Designing a nanobody against bacterial holo-[acyl-carrier-protein] synthase

The surface this nanobody covers on bacterial holo-[acyl-carrier-protein] synthase is mostly helical, with a stretch of loop alongside. It is rich in arginine, mixed with aromatic and aliphatic side chains. All structures and binding effects described here are computed, and none has been measured.

Target sequence: MAVYGIGIDLVRVDRIGAGLQRWGARFLDRLFTPQEQQACSAKAAQVPCLAMRFAAKEAFAKALGTGIRAPLHWRDMEVRNDAAGRPYVVLSQRARRFVEERGVRSWHVSLTDDGLYGAAVVVLEGDPTDSSRTSDPHVTDGEEAEHHAPGNRLGNG

Starting nanobody: EVQLVESGGGQVETGGSLRLSCQASGSVDSIDFMAWFRQRPGKEREFVATIWTDDGDTTYGSSVKGRFTISRDNAKSTVYLQMNSLKPEDTAVYYCYAFTDYGESWGQGTQVTVSS

A model of the two together, with the target as the first chain:
Amino acid sequence: MAVYGIGIDLVRVDRIGAGLQRWGARFLDRLFTPQEQQACSAKAAQVPCLAMRFAAKEAFAKALGTGIRAPLHWRDMEVRNDAAGRPYVVLSQRARRFVEERGVRSWHVSLTDDGLYGAAVVVLEGDPTDSSRTSDPHVTDGEEAEHHAPGNRLGNG
Amino acid sequence: EVQLVESGGGQVETGGSLRLSCQASGSVDSIDFMAWFRQRPGKEREFVATIWTDDGDTTYGSSVKGRFTISRDNAKSTVYLQMNSLKPEDTAVYYCYAFTDYGESWGQGTQVTVSS
Repeated sequence: MAVYGIGIDLVRVDRIGAGLQRWGARFLDRLFTPQEQQACSAKAAQVPCLAMRFAAKEAFAKALGTGIRAPLHWRDMEVRNDAAGRPYVVLSQRARRFVEERGVRSWHVSLTDDGLYGAAVVVLEGDPTDSSRTSDPHVTDGEEAEHHAPGNRLGNG
Repeated sequence: EVQLVESGGGQVETGGSLRLSCQASGSVDSIDFMAWFRQRPGKEREFVATIWTDDGDTTYGSSVKGRFTISRDNAKSTVYLQMNSLKPEDTAVYYCYAFTDYGESWGQGTQVTVSS
């Protein structure tokens, strides 16, 4: 196992709450996919749910060493839960290509909140033979990383 | 922390133009998006325009769309509001706004007065 990068982010729940209160759908639609909005609206604690997902996206970008911008934009990342409730991140096609070109093969996320803060940690795993992390325009390993979920695209849904 | 300072307000005749500026300082890397709001006499503060720092995407309030343009310089520390075809109902105090890691930040406001 080779760690490509680690990112952590801590997000105030009331900051997300203020954004939602002031901007409503405009805030939600910019930052979260329809699936994330639906998942959080069904929870008794919607705002902590959104805060953790916001933190996850920030943490992902930190782990990669980039900013949140195309092709790794807010809605290019979607936090889902599996049948056991474990969180995972689905990337859009363009975001997946972007991270794979940089040598990332897989990623993991963990979320938590205490009602005041939402937090996320992201661990990226990569091919230890990839040297493209140094801003070199060449990708030294052409191996295509396998997707984490069958066929789904983020955004526009 | 982020501090916001507006400038460019003043008095202008109906049909005229003004350009507002908002200079951000402090923890400017923490800004997710910036916006302009306005408060017309006797009214609640209302949304005017947004610009996102990540990709420059913009949105506008319906009453100003097509007449106002929000933009940002390449340094991404200054945001502008170009106001064209001004009407008396555009008379307001205009506030700069930023959504940041530390929450919301507001400027002190700049007065725009459109005379008939």

Numbering runs sequentially along each chain, with no antibody scheme. In the starting model, binder F33, A35, F37, F47, T50 and Y97 gather around target W23. In CDR2, binder W52 rests against target R30 and L31, while binder D54, D55 and D57 form salt bridges with that arginine. Binder D32 and D101 pair with target R15, and binder E104 with target R22. Each trial is made from, and compared with, the best design so far, called the parent.

1. T100S, in CDR3, is predicted to strengthen binding. Threonine and serine both hydrogen bond to target R15 through the backbone, so the contacts don't explain why dropping a methyl group helps. The mutation is carried forward.

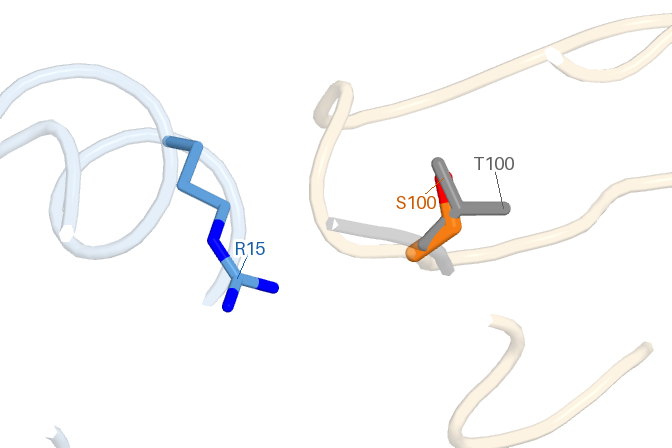
T100S beside target R15, with the old side chain in gray, the new one in orange and the target in blue. The close-ups each come from a single predicted structure, whose polar contacts are dashed; only those that persist from model to model count as bonds in the text.

2. D54K, in CDR2, is disfavored by the calculation. The aspartate has a salt bridge to target R30 and a hydrogen bond to target H73, whereas the lysine finds no lasting partner and the nanobody sits differently. A positive charge is probably unwelcome so close to an arginine. The parent stays.

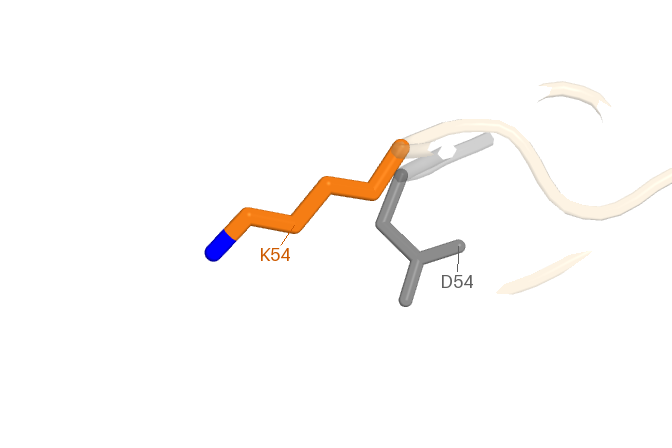
D54K, with the old binder superimposed on the new pose.

3. D32Q/Y102S, in CDR1 and CDR3, is expected to help a great deal. Binder D32 pairs with target R15 but also lies near the negative charge of target E58. Neutral glutamine hydrogen bonds to both and leans against target F54 and W74. At binder position 102, serine keeps the backbone hydrogen bond to target R12. Elsewhere, target H73 trades its hydrogen bond with binder D54 for contact with binder D55, and binder F37 loses target R22. Relief of charge repulsion is a plausible reason for the gain, although neither mutation is tested alone. Both join the parent.

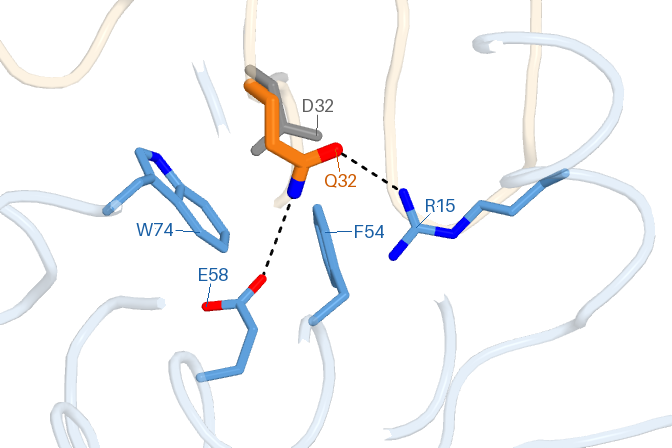
D32Q among target R15, F54, E58 and W74.

4. F33D, in CDR1, is predicted to weaken binding sharply. The phenylalanine lies against target W23, and with aspartate there the nanobody can no longer be placed reliably. The likely cost is replacing a nonpolar ring with a charge that prefers water to the face of a tryptophan. The parent keeps F33.

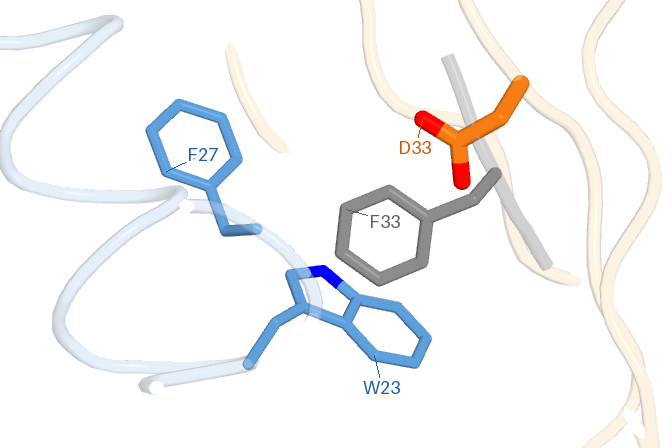
F33D next to target W23 and F27.

5. The calculation strongly disfavors D54S/Y97Q/G103D, spanning CDR2 and CDR3. In the parent, D54 pairs with target R30, Y97 contacts target R22 and W23 and hydrogen bonds to the latter, and G103 just grazes target R12 and R15. The variant has no dependable binding geometry, so its new contacts can't be read. Losing the tyrosine ring is a reasonable suspect, but the three effects can't be separated. None is kept.

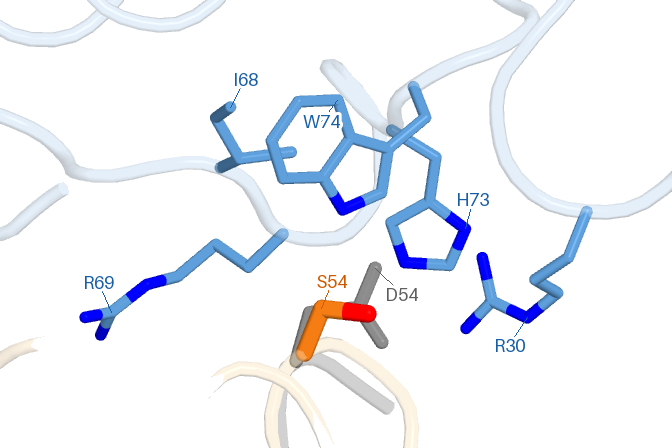
D54S, overlaid on the parent's pose, with target R30, I68, R69, H73 and W74.

6. Q32V/D54V/D101S, with a mutation in each CDR, is favored by the calculation. Binder V32 gives up the glutamine's hydrogen bonds but stays against target F54 and W74. Binder V54 exchanges the salt bridge to target R30 for contact with target I68, R69, H73 and W74, plus a hydrogen bond between its backbone and that of target A70. Binder S101 loses the aspartate's bonds to target R15, but also its like-charge approach to target E58. Target R15 now makes its backbone hydrogen bond with binder S102 instead of S100, and S102 lets go of target R12. Added nonpolar contact and reduced repulsion may outweigh the lost polar bonds, though the credit belongs to the set. This becomes the parent.

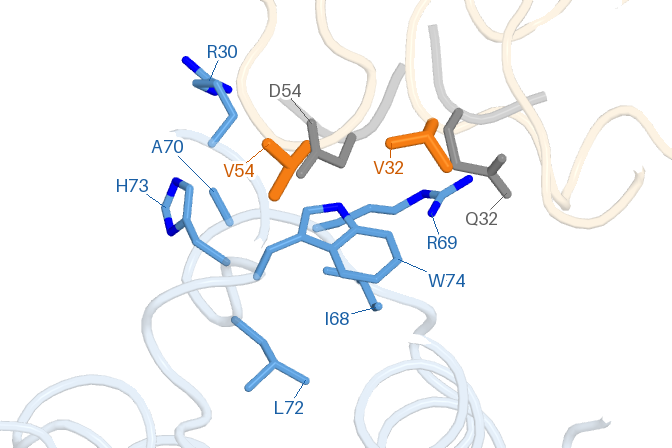
D54V and Q32V with target R30, I68, R69, A70, L72, H73 and W74.

7. V32A/Y97W/F99I, in CDR1 and CDR3, is expected to hurt badly. In the parent, V32 meets target F54 and W74, Y97 meets target R22 and W23, and F99 sits among target R15, G19, F27 and F54. Shrinking two of these side chains and enlarging the other probably spoils a close fit, but the modelled complex is too uncertain to show where. The set is dropped.

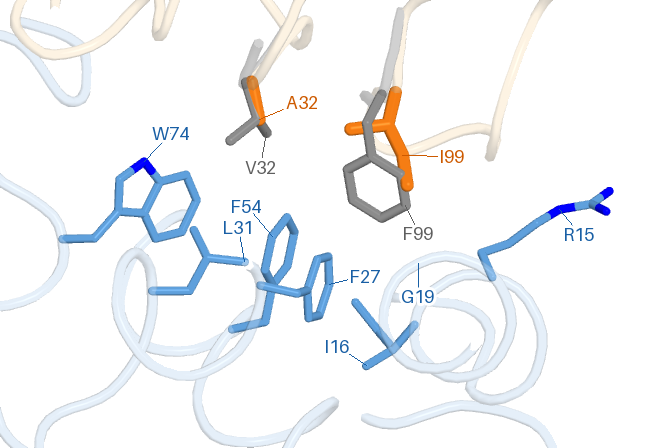
F99I and V32A, overlaid on the parent's pose, with target residues including R15, G19, F27, F54 and W74.

8. F33I is predicted to weaken binding. Isoleucine still reaches target W23 from CDR1, but its neighbors rearrange. Binder V32 shifts from target F54 to L31, binder W52 shifts from target L31 to W23, and binder V54 loses target I68. A new salt bridge between binder D29 and target R69 doesn't make up the difference. It seems a branched side chain can't stand in for the flat ring, even though both are hydrophobic. The parent is unchanged.

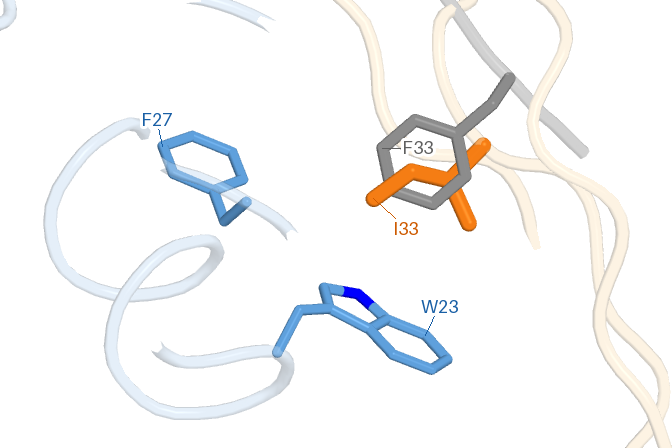
F33I beside target W23 and F27.

9. F99H, in CDR3, is heavily disfavored by the calculation. Phenylalanine fills the space bounded by target R15, G19, F27 and F54, while the histidine variant yields no trustworthy complex. As a single mutation, this points directly at binder position 99: a smaller, more polar ring appears poorly suited to the target's phenylalanines. The parent retains F99.

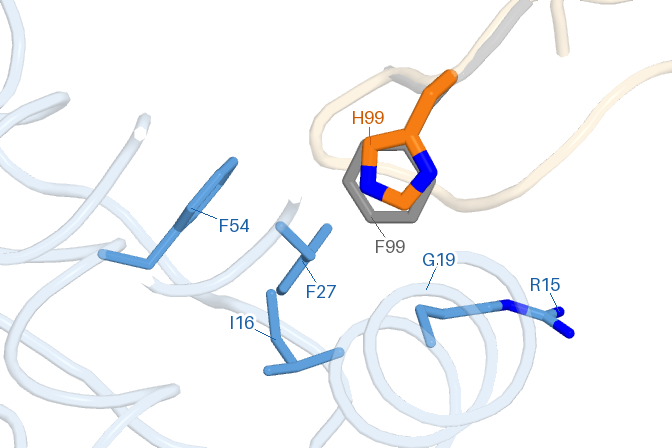
F99H, overlaid on the parent's pose, among target R15, I16, G19, F27 and F54.

10. T50M, in CDR2, leaves predicted binding about the same. Either side chain touches target W23, and binder F33 picks up a contact with target F27. There appears to be room for a longer residue, with no clear reward for it, so the mutation isn't adopted.

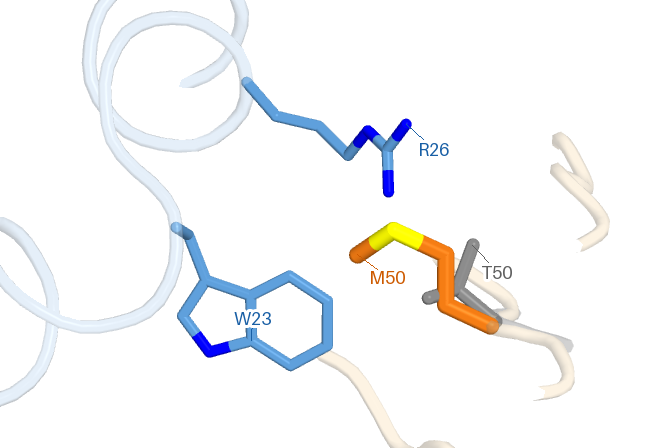
T50M near target W23 and R26.

11. D55G, also in CDR2, is expected to hurt. The aspartate forms a salt bridge with target R30 and rests on target H73, while glycine only brushes the histidine. The backbone hydrogen bond between binder V54 and target A70 disappears too, suggesting that the aspartate both supplies a charge partner and helps position the loop. The parent keeps D55.

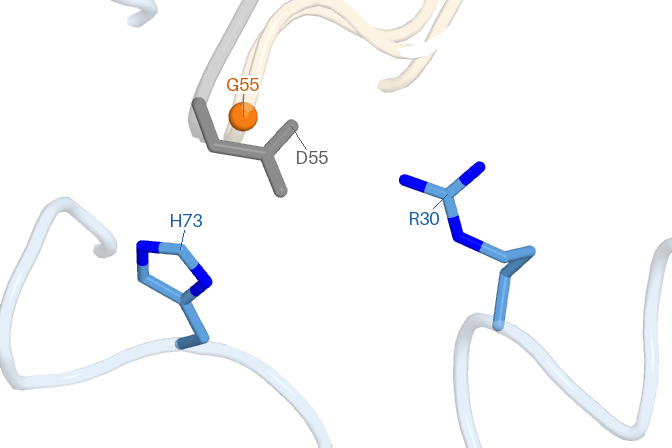
D55G with target R30 and H73.

12. The calculation neither favors nor disfavors T53W in CDR2. Threonine makes only marginal contact with target R69, and tryptophan makes no consistent contact at all. The extra bulk probably lies outside the interface, and the parent stands.

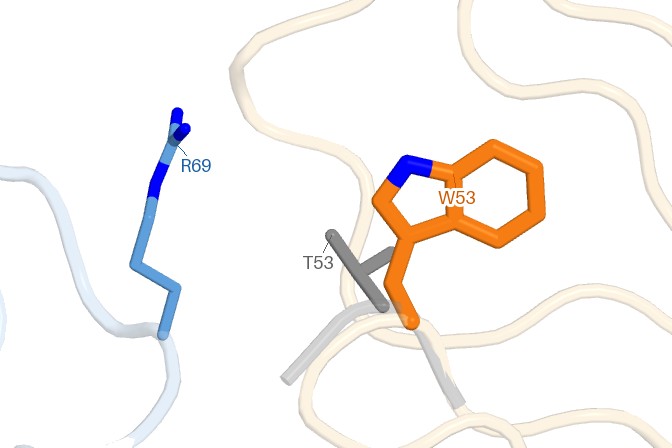
T53W near target R69.

13. A large predicted weakening of binding follows W52V/D55S. These CDR2 mutations remove the broad ring lying on target R30 and L31, along with an acid that pairs with target R30 and touches target H73. No convincing placement emerges for the variant. Losing binder D55 is already costly in trial 11, and the smaller residue at 52 may add to that, though it isn't tested alone. Both are discarded.

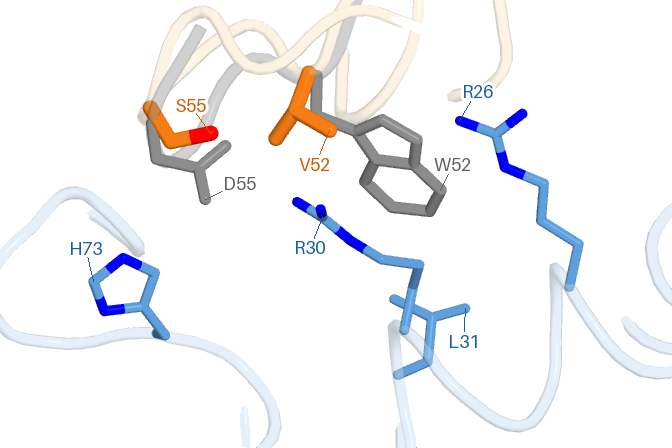
W52V and D55S, overlaid on the parent's pose, with target R26, R30, L31 and H73.

14. D55Q/D57Y is strongly disfavored by the calculation. Both CDR2 aspartates form salt bridges with target R30 in the parent, which neutral replacements cannot do. The variant's position on the target is uncertain, but the result fits the idea that this arginine needs negative charge nearby. The parent holds on to both acids.

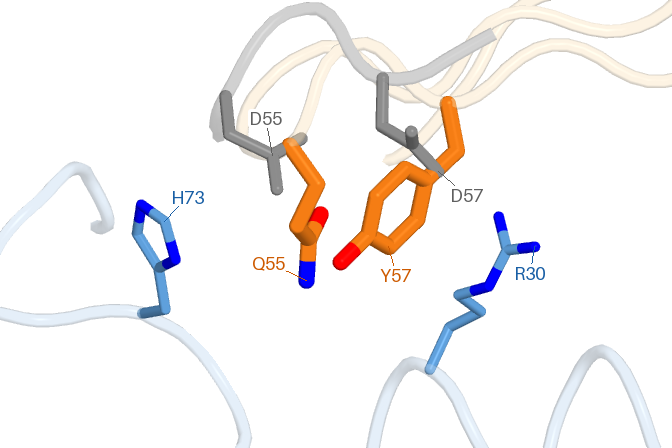
D55Q and D57Y beside target R30 and H73.

15. T53D/D55N/Y97L, in CDR2 and CDR3, is expected to hurt considerably. Binder D53 finds no stable partner, and binder N55 reduces the salt bridge with target R30 to a glancing contact. Binder L97 hardly reaches target W23, losing the tyrosine's hydrogen bond and its contact with target R22. Binder A35 and T50 also come away from target W23, and binder W52 from target L31. Two parts of the interface seem to loosen together, and nothing is carried forward.

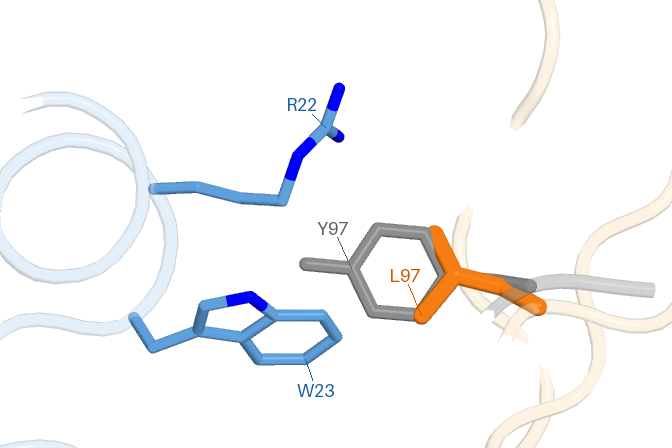
Y97L with target R22 and W23.

16. F33V/T59S/G103S, spread over the three CDRs, is predicted to weaken binding greatly. Binder V33 still touches target W23, but binder A35, F37 and F47 all lose it. Binder S59 lacks the threonine's hydrogen bond to target R26. The gains don't compensate: a backbone hydrogen bond between binder S103 and target R15, binder V32 against target L31, and binder W52 against target W23 and R26. The resemblance to trial 8 suggests that losing the ring at 33 contributes, though the other mutations may share the blame. The parent stays.

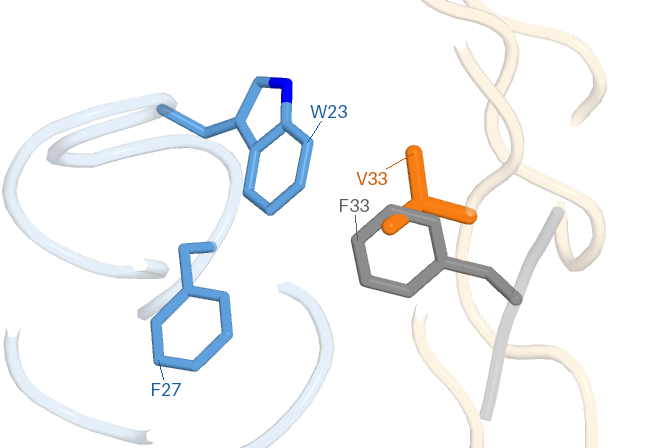
F33V next to target W23 and F27.

17. T53A, in CDR2, is expected to make little difference. The threonine's faint contact with target R69 goes, and alanine adds none. Together with T53W, this suggests that size matters little at this position. The mutation isn't kept.

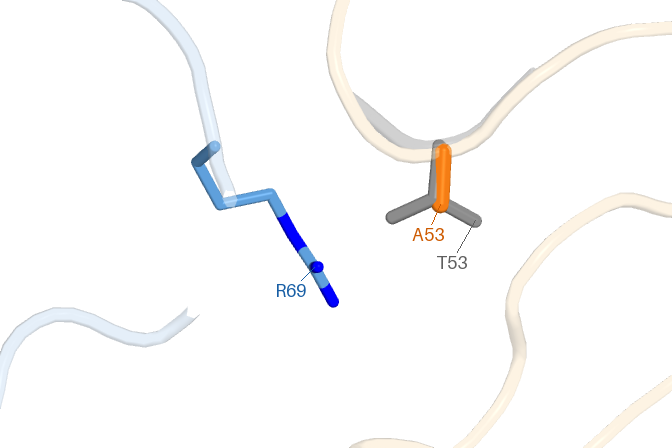
T53A near target R69.

The best design overall comes from trial 6. It carries D32V/D54V/T100S/D101S/Y102S relative to the start, is predicted to bind far better, and has a confidently modelled interface.

Final nanobody: EVQLVESGGGQVETGGSLRLSCQASGSVDSIVFMAWFRQRPGKEREFVATIWTVDGDTTYGSSVKGRFTISRDNAKSTVYLQMNSLKPEDTAVYYCYAFSSSGESWGQGTQVTVSS

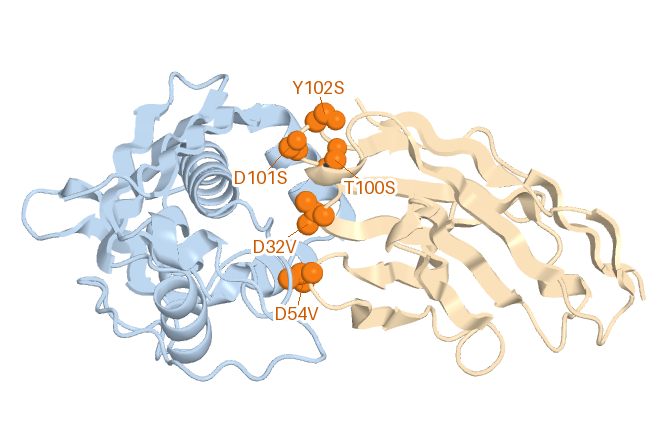
The whole final complex, with the target in pale blue, the binder in pale orange and the side chains that differ from the start as orange spheres.

For this target, the predictions favor an aromatic core with acids placed at particular arginines. Phenylalanine is preferred at binder 33, against target W23, and at binder 99, against target F27 and F54, and single mutations support both. Binder Y97 and W52 also look worth keeping, though they are only changed in combinations. Binder A35, F37, F47 and T50 complete the cluster around target W23, while binder E104 and W106, both untested, cover target R22.

Opposite target R30, the calculation favors aspartate at binder 55 and, less certainly, at 57. The best combination has valines at binder 32 and 54, both touching target W74, and serines at binder 100 to 102. Binder positions 50 and 53 tolerate the single substitutions tried, without predicted gain. The predictions argue against shrinking the core rings or making them polar, putting a positive charge at binder 54, stripping target R30 of its acidic partners and, probably, placing acids near target E58, even where they can pair with target R15.